# Minibinder design against a CHAD domain-containing protein

The target was a CHAD domain-containing protein from the Pseudomonas syringae group.

Target sequence: MQQRQGMLRGLRKTIEKRMDKQWSKLRVAIAEPGHDRHDLRLLIKRVRYAAEAYPELSHQPKNMQARLKAAQGELGDWHDHLQWLAQAAEQPDLAPCIAGWQIGIVRAERKAEASLKRLAKACF

Starting binder sequence: MTSEEFFAALSDIRRLFAHGLRGHSAHELREGLEQLRALRRRVAEADASFTEDHFATEADKEAFIRALERKIARVRRRLAEVERQ

All structures and effects on binding described here were computed, not measured.

## 1. Positions 47 and 54

The first candidate changed the starting binder from D to S at position 47 and H to E at position 54, and predicted affinity fell sharply. Loop residue D47 had made no lasting target contact, whereas H54, in the third helix, had rested against target W84 and hydrogen-bonded to target W101. No reliable complex was predicted. H54 was the likelier cause, although this pair could not establish that.

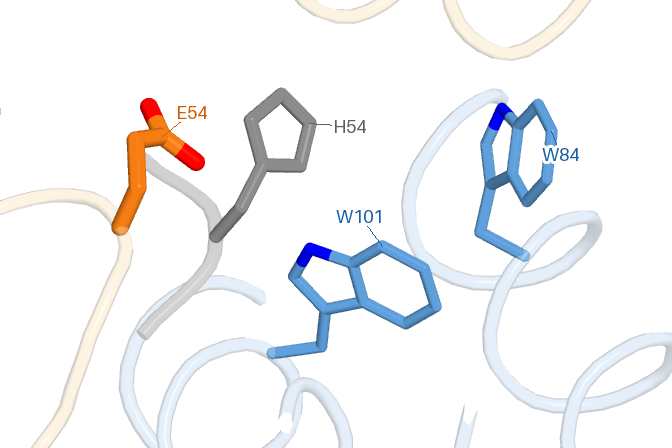
H to E at position 54 beside target W84 and W101, with the old side chain gray, the new one orange and target residues blue. Here and below, any dashes link polar atoms that lie close in one sampled model; the text counts only contacts that most of the models share.

## 2. Position 56

With A to K at position 56, predicted binding was weaker. In the template (the best design so far), this loop alanine lay against target A99. Lysine kept that contact and also reached target I103, but a long side chain may have been a poor fit for this shallow, nonpolar patch.

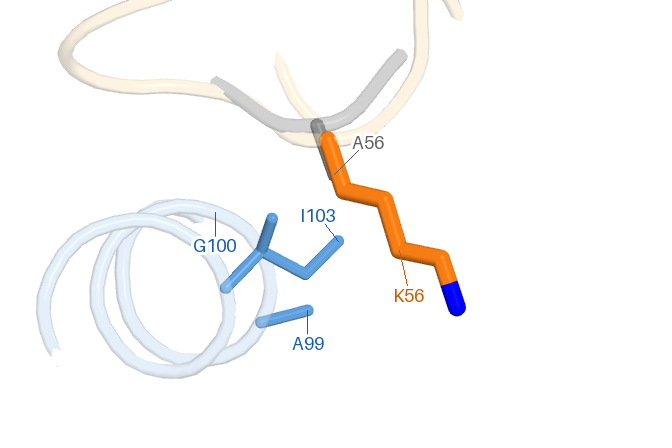
A to K at position 56, with target A99, G100 and I103.

## 3. Position 64

Mutating F to P at position 64 brought a large predicted loss. F64, in the fourth helix, had lain against target P96, and the candidate had no dependable binding pose. Proline offers less reach and lacks a backbone amide hydrogen, so it may have both shortened the contact and distorted the helix.

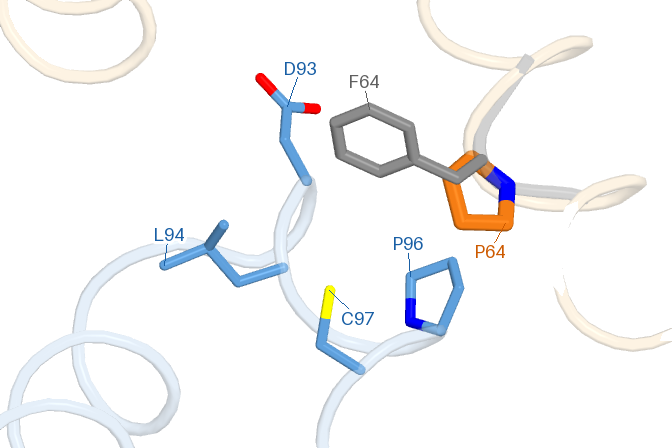
F to P at position 64, overlaid on the template's pose, with target D93, L94, P96 and C97.

## 4. Positions 54 and 55

The modelled interface deteriorated badly with H to F at position 54 and F to M at position 55. The template's contacts from H54 to the two target tryptophans, and from loop residue F55 to target C97, gave way to an uncertain pose. Phenylalanine has a ring but cannot replace histidine's hydrogen bond. Either mutation could have been responsible.

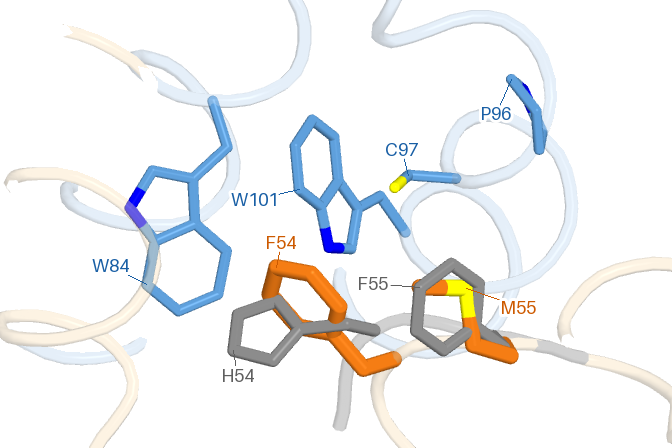
H to F at position 54 and F to M at position 55, with target W84, P96, C97 and W101.

## 5. Position 54

Predicted affinity decreased with H to Q at position 54, and the binder could not be placed reliably. Glutamine can form hydrogen bonds but has no flat ring to set against target W84. Polarity alone was apparently not enough to replace histidine.

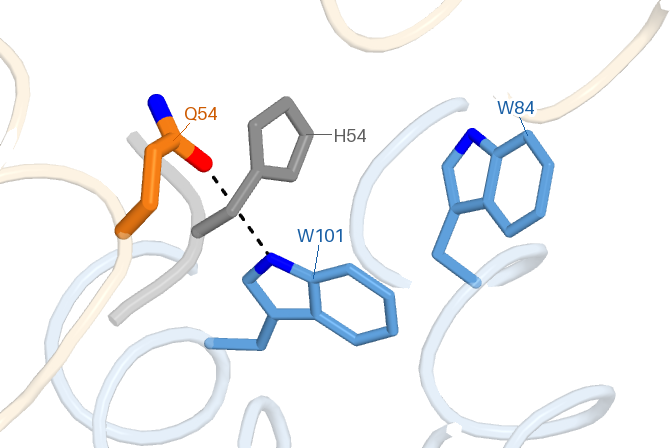
H to Q at position 54, with target W84 and W101.

## 6. Positions 6 and 56

This candidate combined F to S at position 6 with A to Y at position 56, and predicted binding was much weaker. F6, in the first helix, had only grazed target C97 and W101, while A56 had met target A99. No convincing pose emerged. Serine may have removed support within the binder, or tyrosine may have crowded the loop.

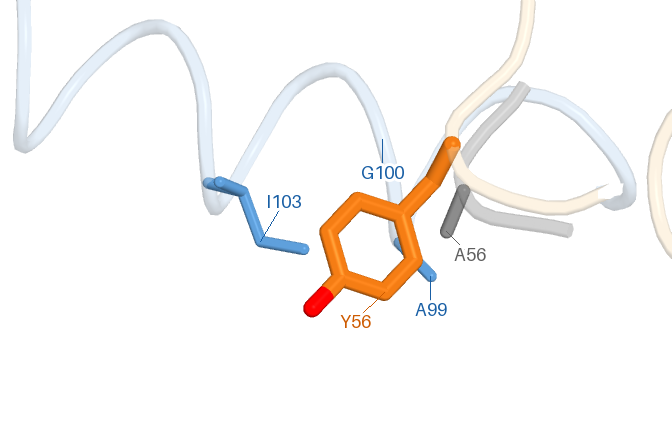
A to Y at position 56, overlaid on the template's pose, with target A99, G100 and I103.

## 7. Position 7

Changing F to R at position 7 lowered predicted affinity. From the first helix, F7 had nestled against target W84, Q87 and W101, but with arginine the binding arrangement became uncertain. A charged group was probably unwelcome on this largely hydrophobic surface.

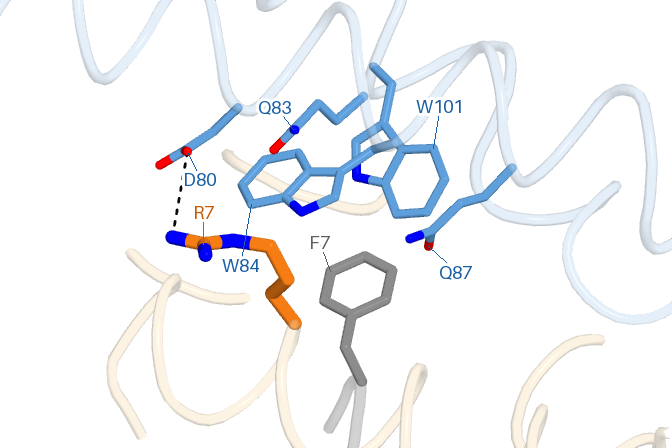
F to R at position 7, with target D80, Q83, W84, Q87 and W101.

## 8. Positions 55 and 63

F to M at position 55 together with A to V at position 63 gave a large predicted loss and no trustworthy complex. F55 had contacted target C97, and A63, in the fourth helix, target P96. Methionine is more flexible than phenylalanine, and valine is bulkier and less helix-friendly than alanine. Either difference could have disturbed the fit.

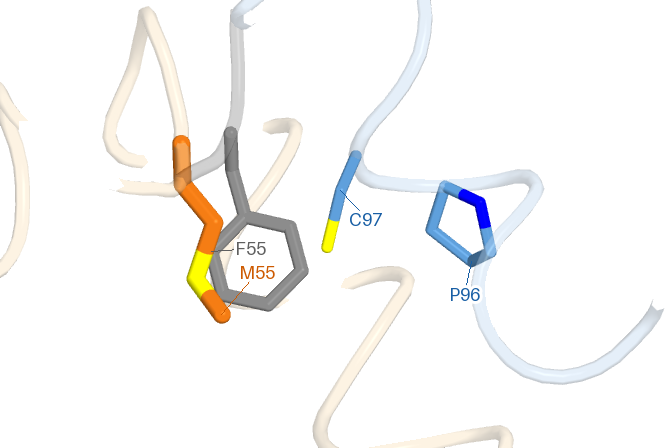
F to M at position 55, with target P96 and C97.

## 9. Positions 7 and 54

Predicted affinity fell steeply with F to S at position 7 and H to P at position 54. Both original residues had touched target W84 and W101, and without them the model found no secure pose. Serine offers little nonpolar surface and proline cannot reproduce histidine's hydrogen bond, but their separate costs were unresolved.

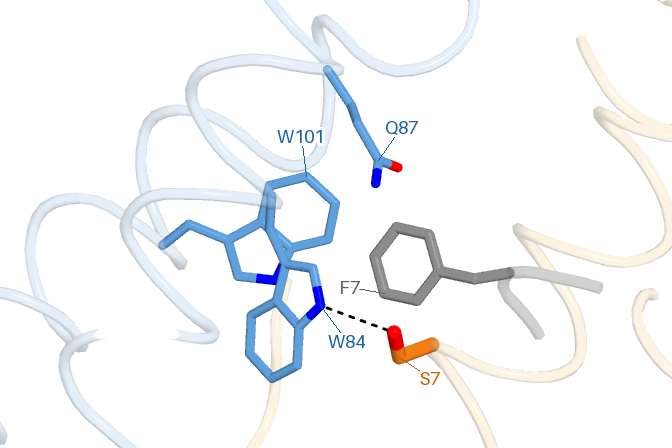
F to S at position 7, with target W84, Q87 and W101.

## 10. Position 64

After F to M at position 64, predicted binding was essentially unchanged. Methionine took over the contact with target P96, which binder F55 now also touched. A long, helix-compatible hydrophobic side chain seemed sufficient here, even without a ring. The mutation was not carried forward.

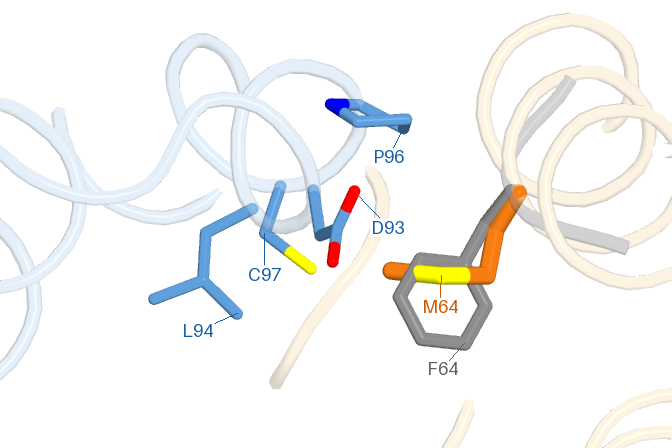
F to M at position 64, with target D93, L94, P96 and C97.

## 11. Position 54

On its own, H to E at position 54 made predicted binding far weaker and left the pose undetermined. The mutation at position 47 in the first candidate had therefore not been needed for such a loss. Glutamate probably fitted poorly because it put a negative charge, and no ring, next to target W84 and W101.

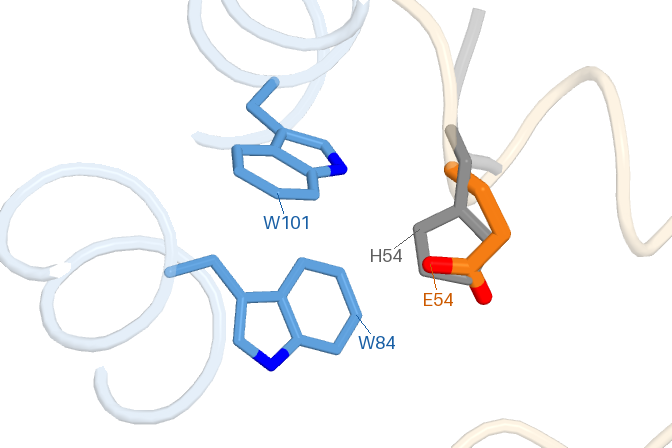
H to E at position 54, overlaid on the template's pose, with target W84 and W101.

## 12. Position 56

Predicted affinity decreased when the template was mutated from A to L at position 56. Like lysine, leucine kept the contact with target A99 and extended to target I103. Since a charged and a nonpolar replacement both fared worse, size was the likelier problem, although the contacts themselves did not explain the loss.

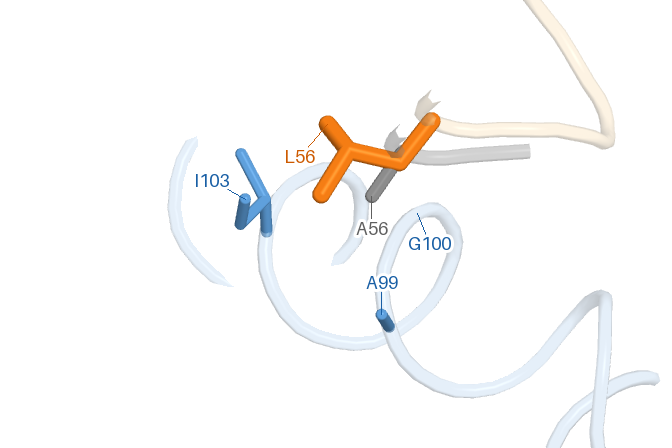
A to L at position 56, with target A99, G100 and I103.

## 13. Position 7

The modelled interface deteriorated with F to Y at position 7. Tyrosine still met target W84 and W101, but not Q87. Binder F64 gained a contact with target C97, while binder D53 lost its backbone hydrogen bond to target W101 and binder H54 no longer rested on W84. The added hydroxyl may have nudged the neighboring residues out of place.

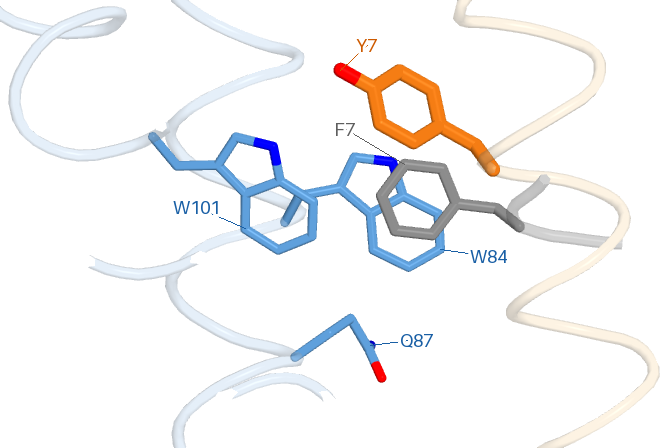
F to Y at position 7, with target W84, Q87 and W101.

## 14. Position 53

Predicted affinity rose with D to M at position 53, and this candidate became the template. Aspartate, in the third helix, had contributed a backbone hydrogen bond to target W101. That bond was no longer seen, but methionine lay against target W84. Exchanging a charge for a flexible nonpolar chain probably covered more of the tryptophan ring.

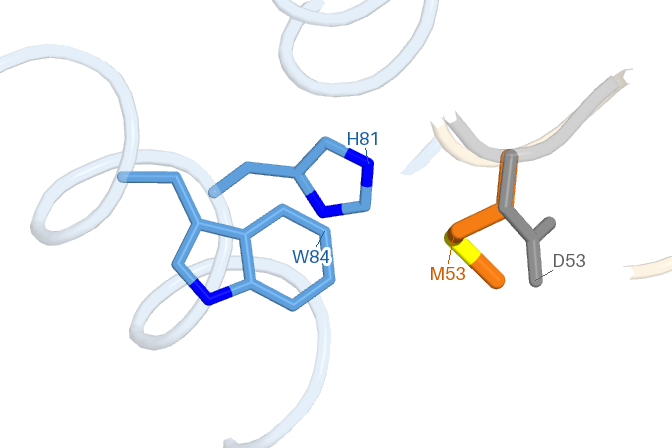
D to M at position 53, with target H81 and W84.

## 15. Position 7

In the new template, F to V at position 7 produced a predicted loss. Valine touched target W84 but no longer Q87 or W101. Binder F6 settled against target C97, while binder R14 lost its hydrogen bond to target Q91. Although hydrophobic, valine appeared too short to span both tryptophans.

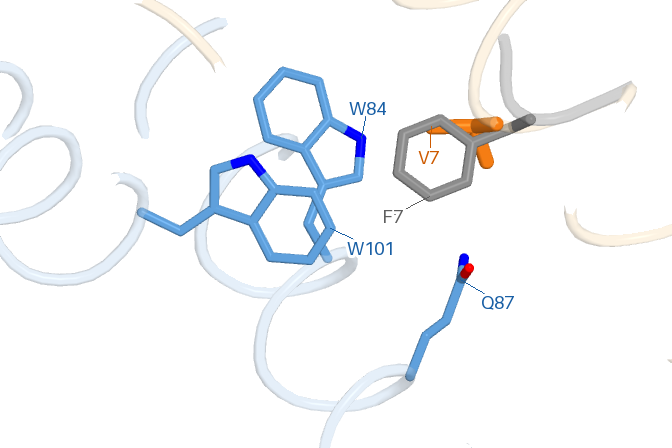
F to V at position 7, with target W84, Q87 and W101.

## 16. Position 64

With V replacing F at position 64, predicted affinity decreased greatly. The template's contact with target P96 gave way to an unreliable pose. Methionine had been tolerated here, which suggested that valine lacked the reach or that its branching near the backbone suited the helix poorly.

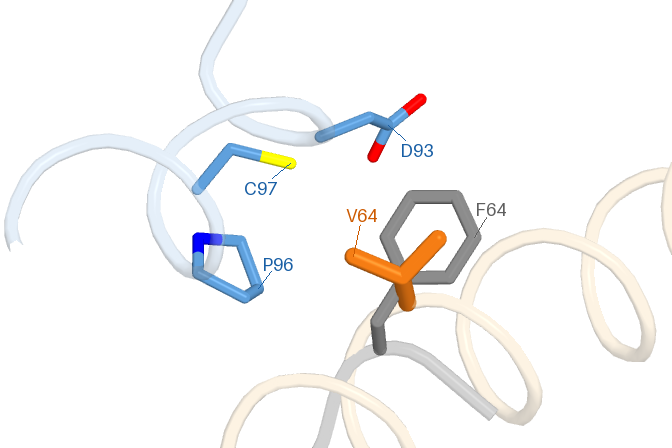
F to V at position 64, with target D93, P96 and C97.

## 17. Positions 54 and 64

Predicted binding was much weaker with H to R at position 54 and F to D at position 64, and no credible complex was obtained. The mutations put charges where H54 had met target W84 and W101 and where F64 had met target P96. Both positions had already proved sensitive, so neither could be singled out.

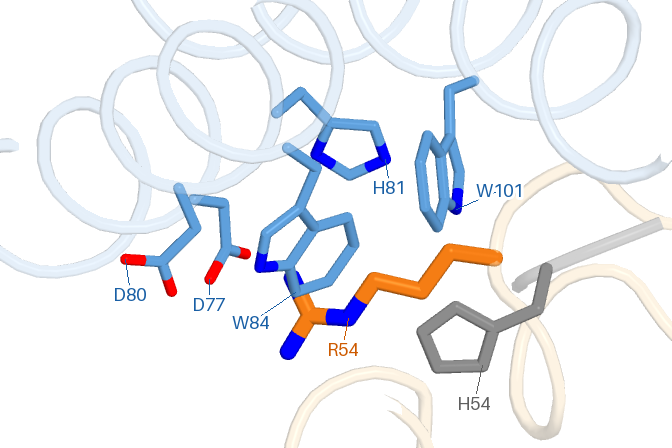
H to R at position 54, overlaid on the template's pose, with target D77, D80, H81, W84 and W101.

## 18. Positions 7 and 12

F to M at position 7 with D to P at position 12 gave a predicted gain, and both mutations entered the template. M7 retained target W84 and W101 but not Q87, and binder F6 gained a firmer contact with target C97. Position 12, also in the first helix, made no lasting target contact before or after. Methionine may have molded to the tryptophans, or proline may have altered the helix, so neither could take sole credit.

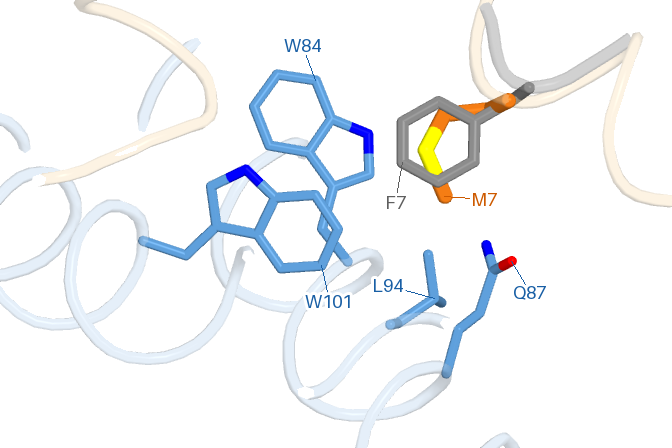
F to M at position 7, with target W84, Q87, L94 and W101.

## 19. Position 54

Predicted affinity fell markedly with H to L at position 54, and the binder's placement became uncertain. Leucine might supply nonpolar surface for target W84, but it cannot hydrogen-bond to W101. The position seemed to need histidine's combination of a compact ring and polar atoms.

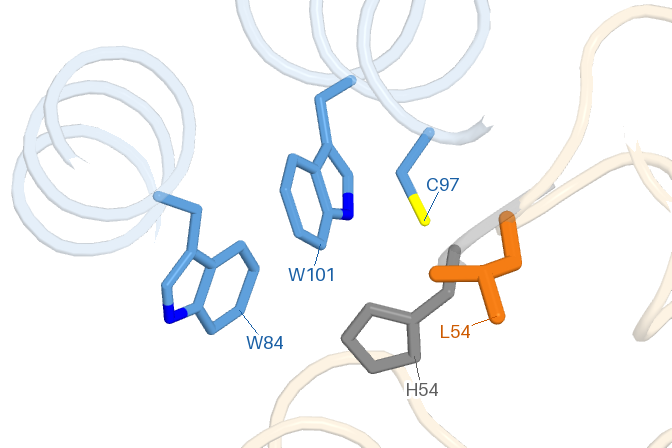
H to L at position 54, with target W84, C97 and W101.

## The final design

Candidate 18 was the best overall, carrying F to M at position 7, D to P at position 12 and D to M at position 53. Its predicted binding was far stronger than the starting binder's, and its interface was modelled with confidence.

Final binder sequence: MTSEEFMAALSPIRRLFAHGLRGHSAHELREGLEQLRALRRRVAEADASFTEMHFATEADKEAFIRALERKIARVRRRLAEVERQ

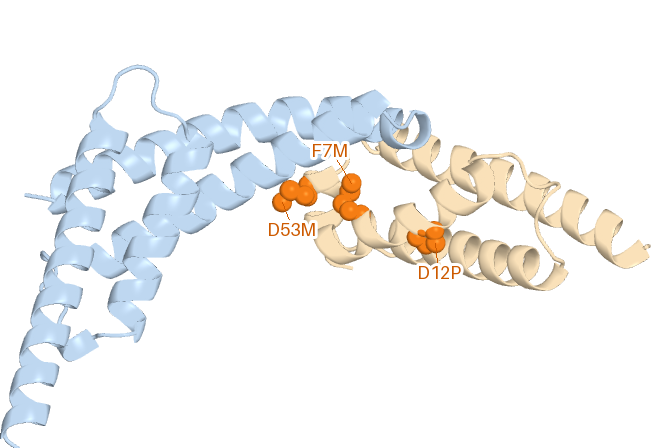
The final complex, with the target pale blue, the binder pale orange and the side chains that differ from the start as orange spheres.

## What the target wants from a binder

The predictions favored nonpolar coverage of target W84 and W101, together with a hydrogen bond to W101 from binder H54. Every candidate that replaced this histidine fared worse. Methionine at binder position 53 added to the coverage of W84. Position 7 favored a hydrophobic side chain long enough to reach both tryptophans: phenylalanine or, alongside P12, methionine.

Around target P96, C97 and A99, the predictions favored phenylalanine or methionine at binder position 64 and a small residue at 56. Binder F6, F55 and A63 also lined this patch, but were only mutated in pairs, leaving their individual needs uncertain. The remaining contacts were never varied: binder S3 against target W84, L10 against L94, R14 hydrogen-bonded to Q91, and K71 in a salt bridge with D93.

The predictions argued against replacing H54, enlarging A56, placing arginine, tyrosine or valine at position 7, and placing proline or valine at position 64.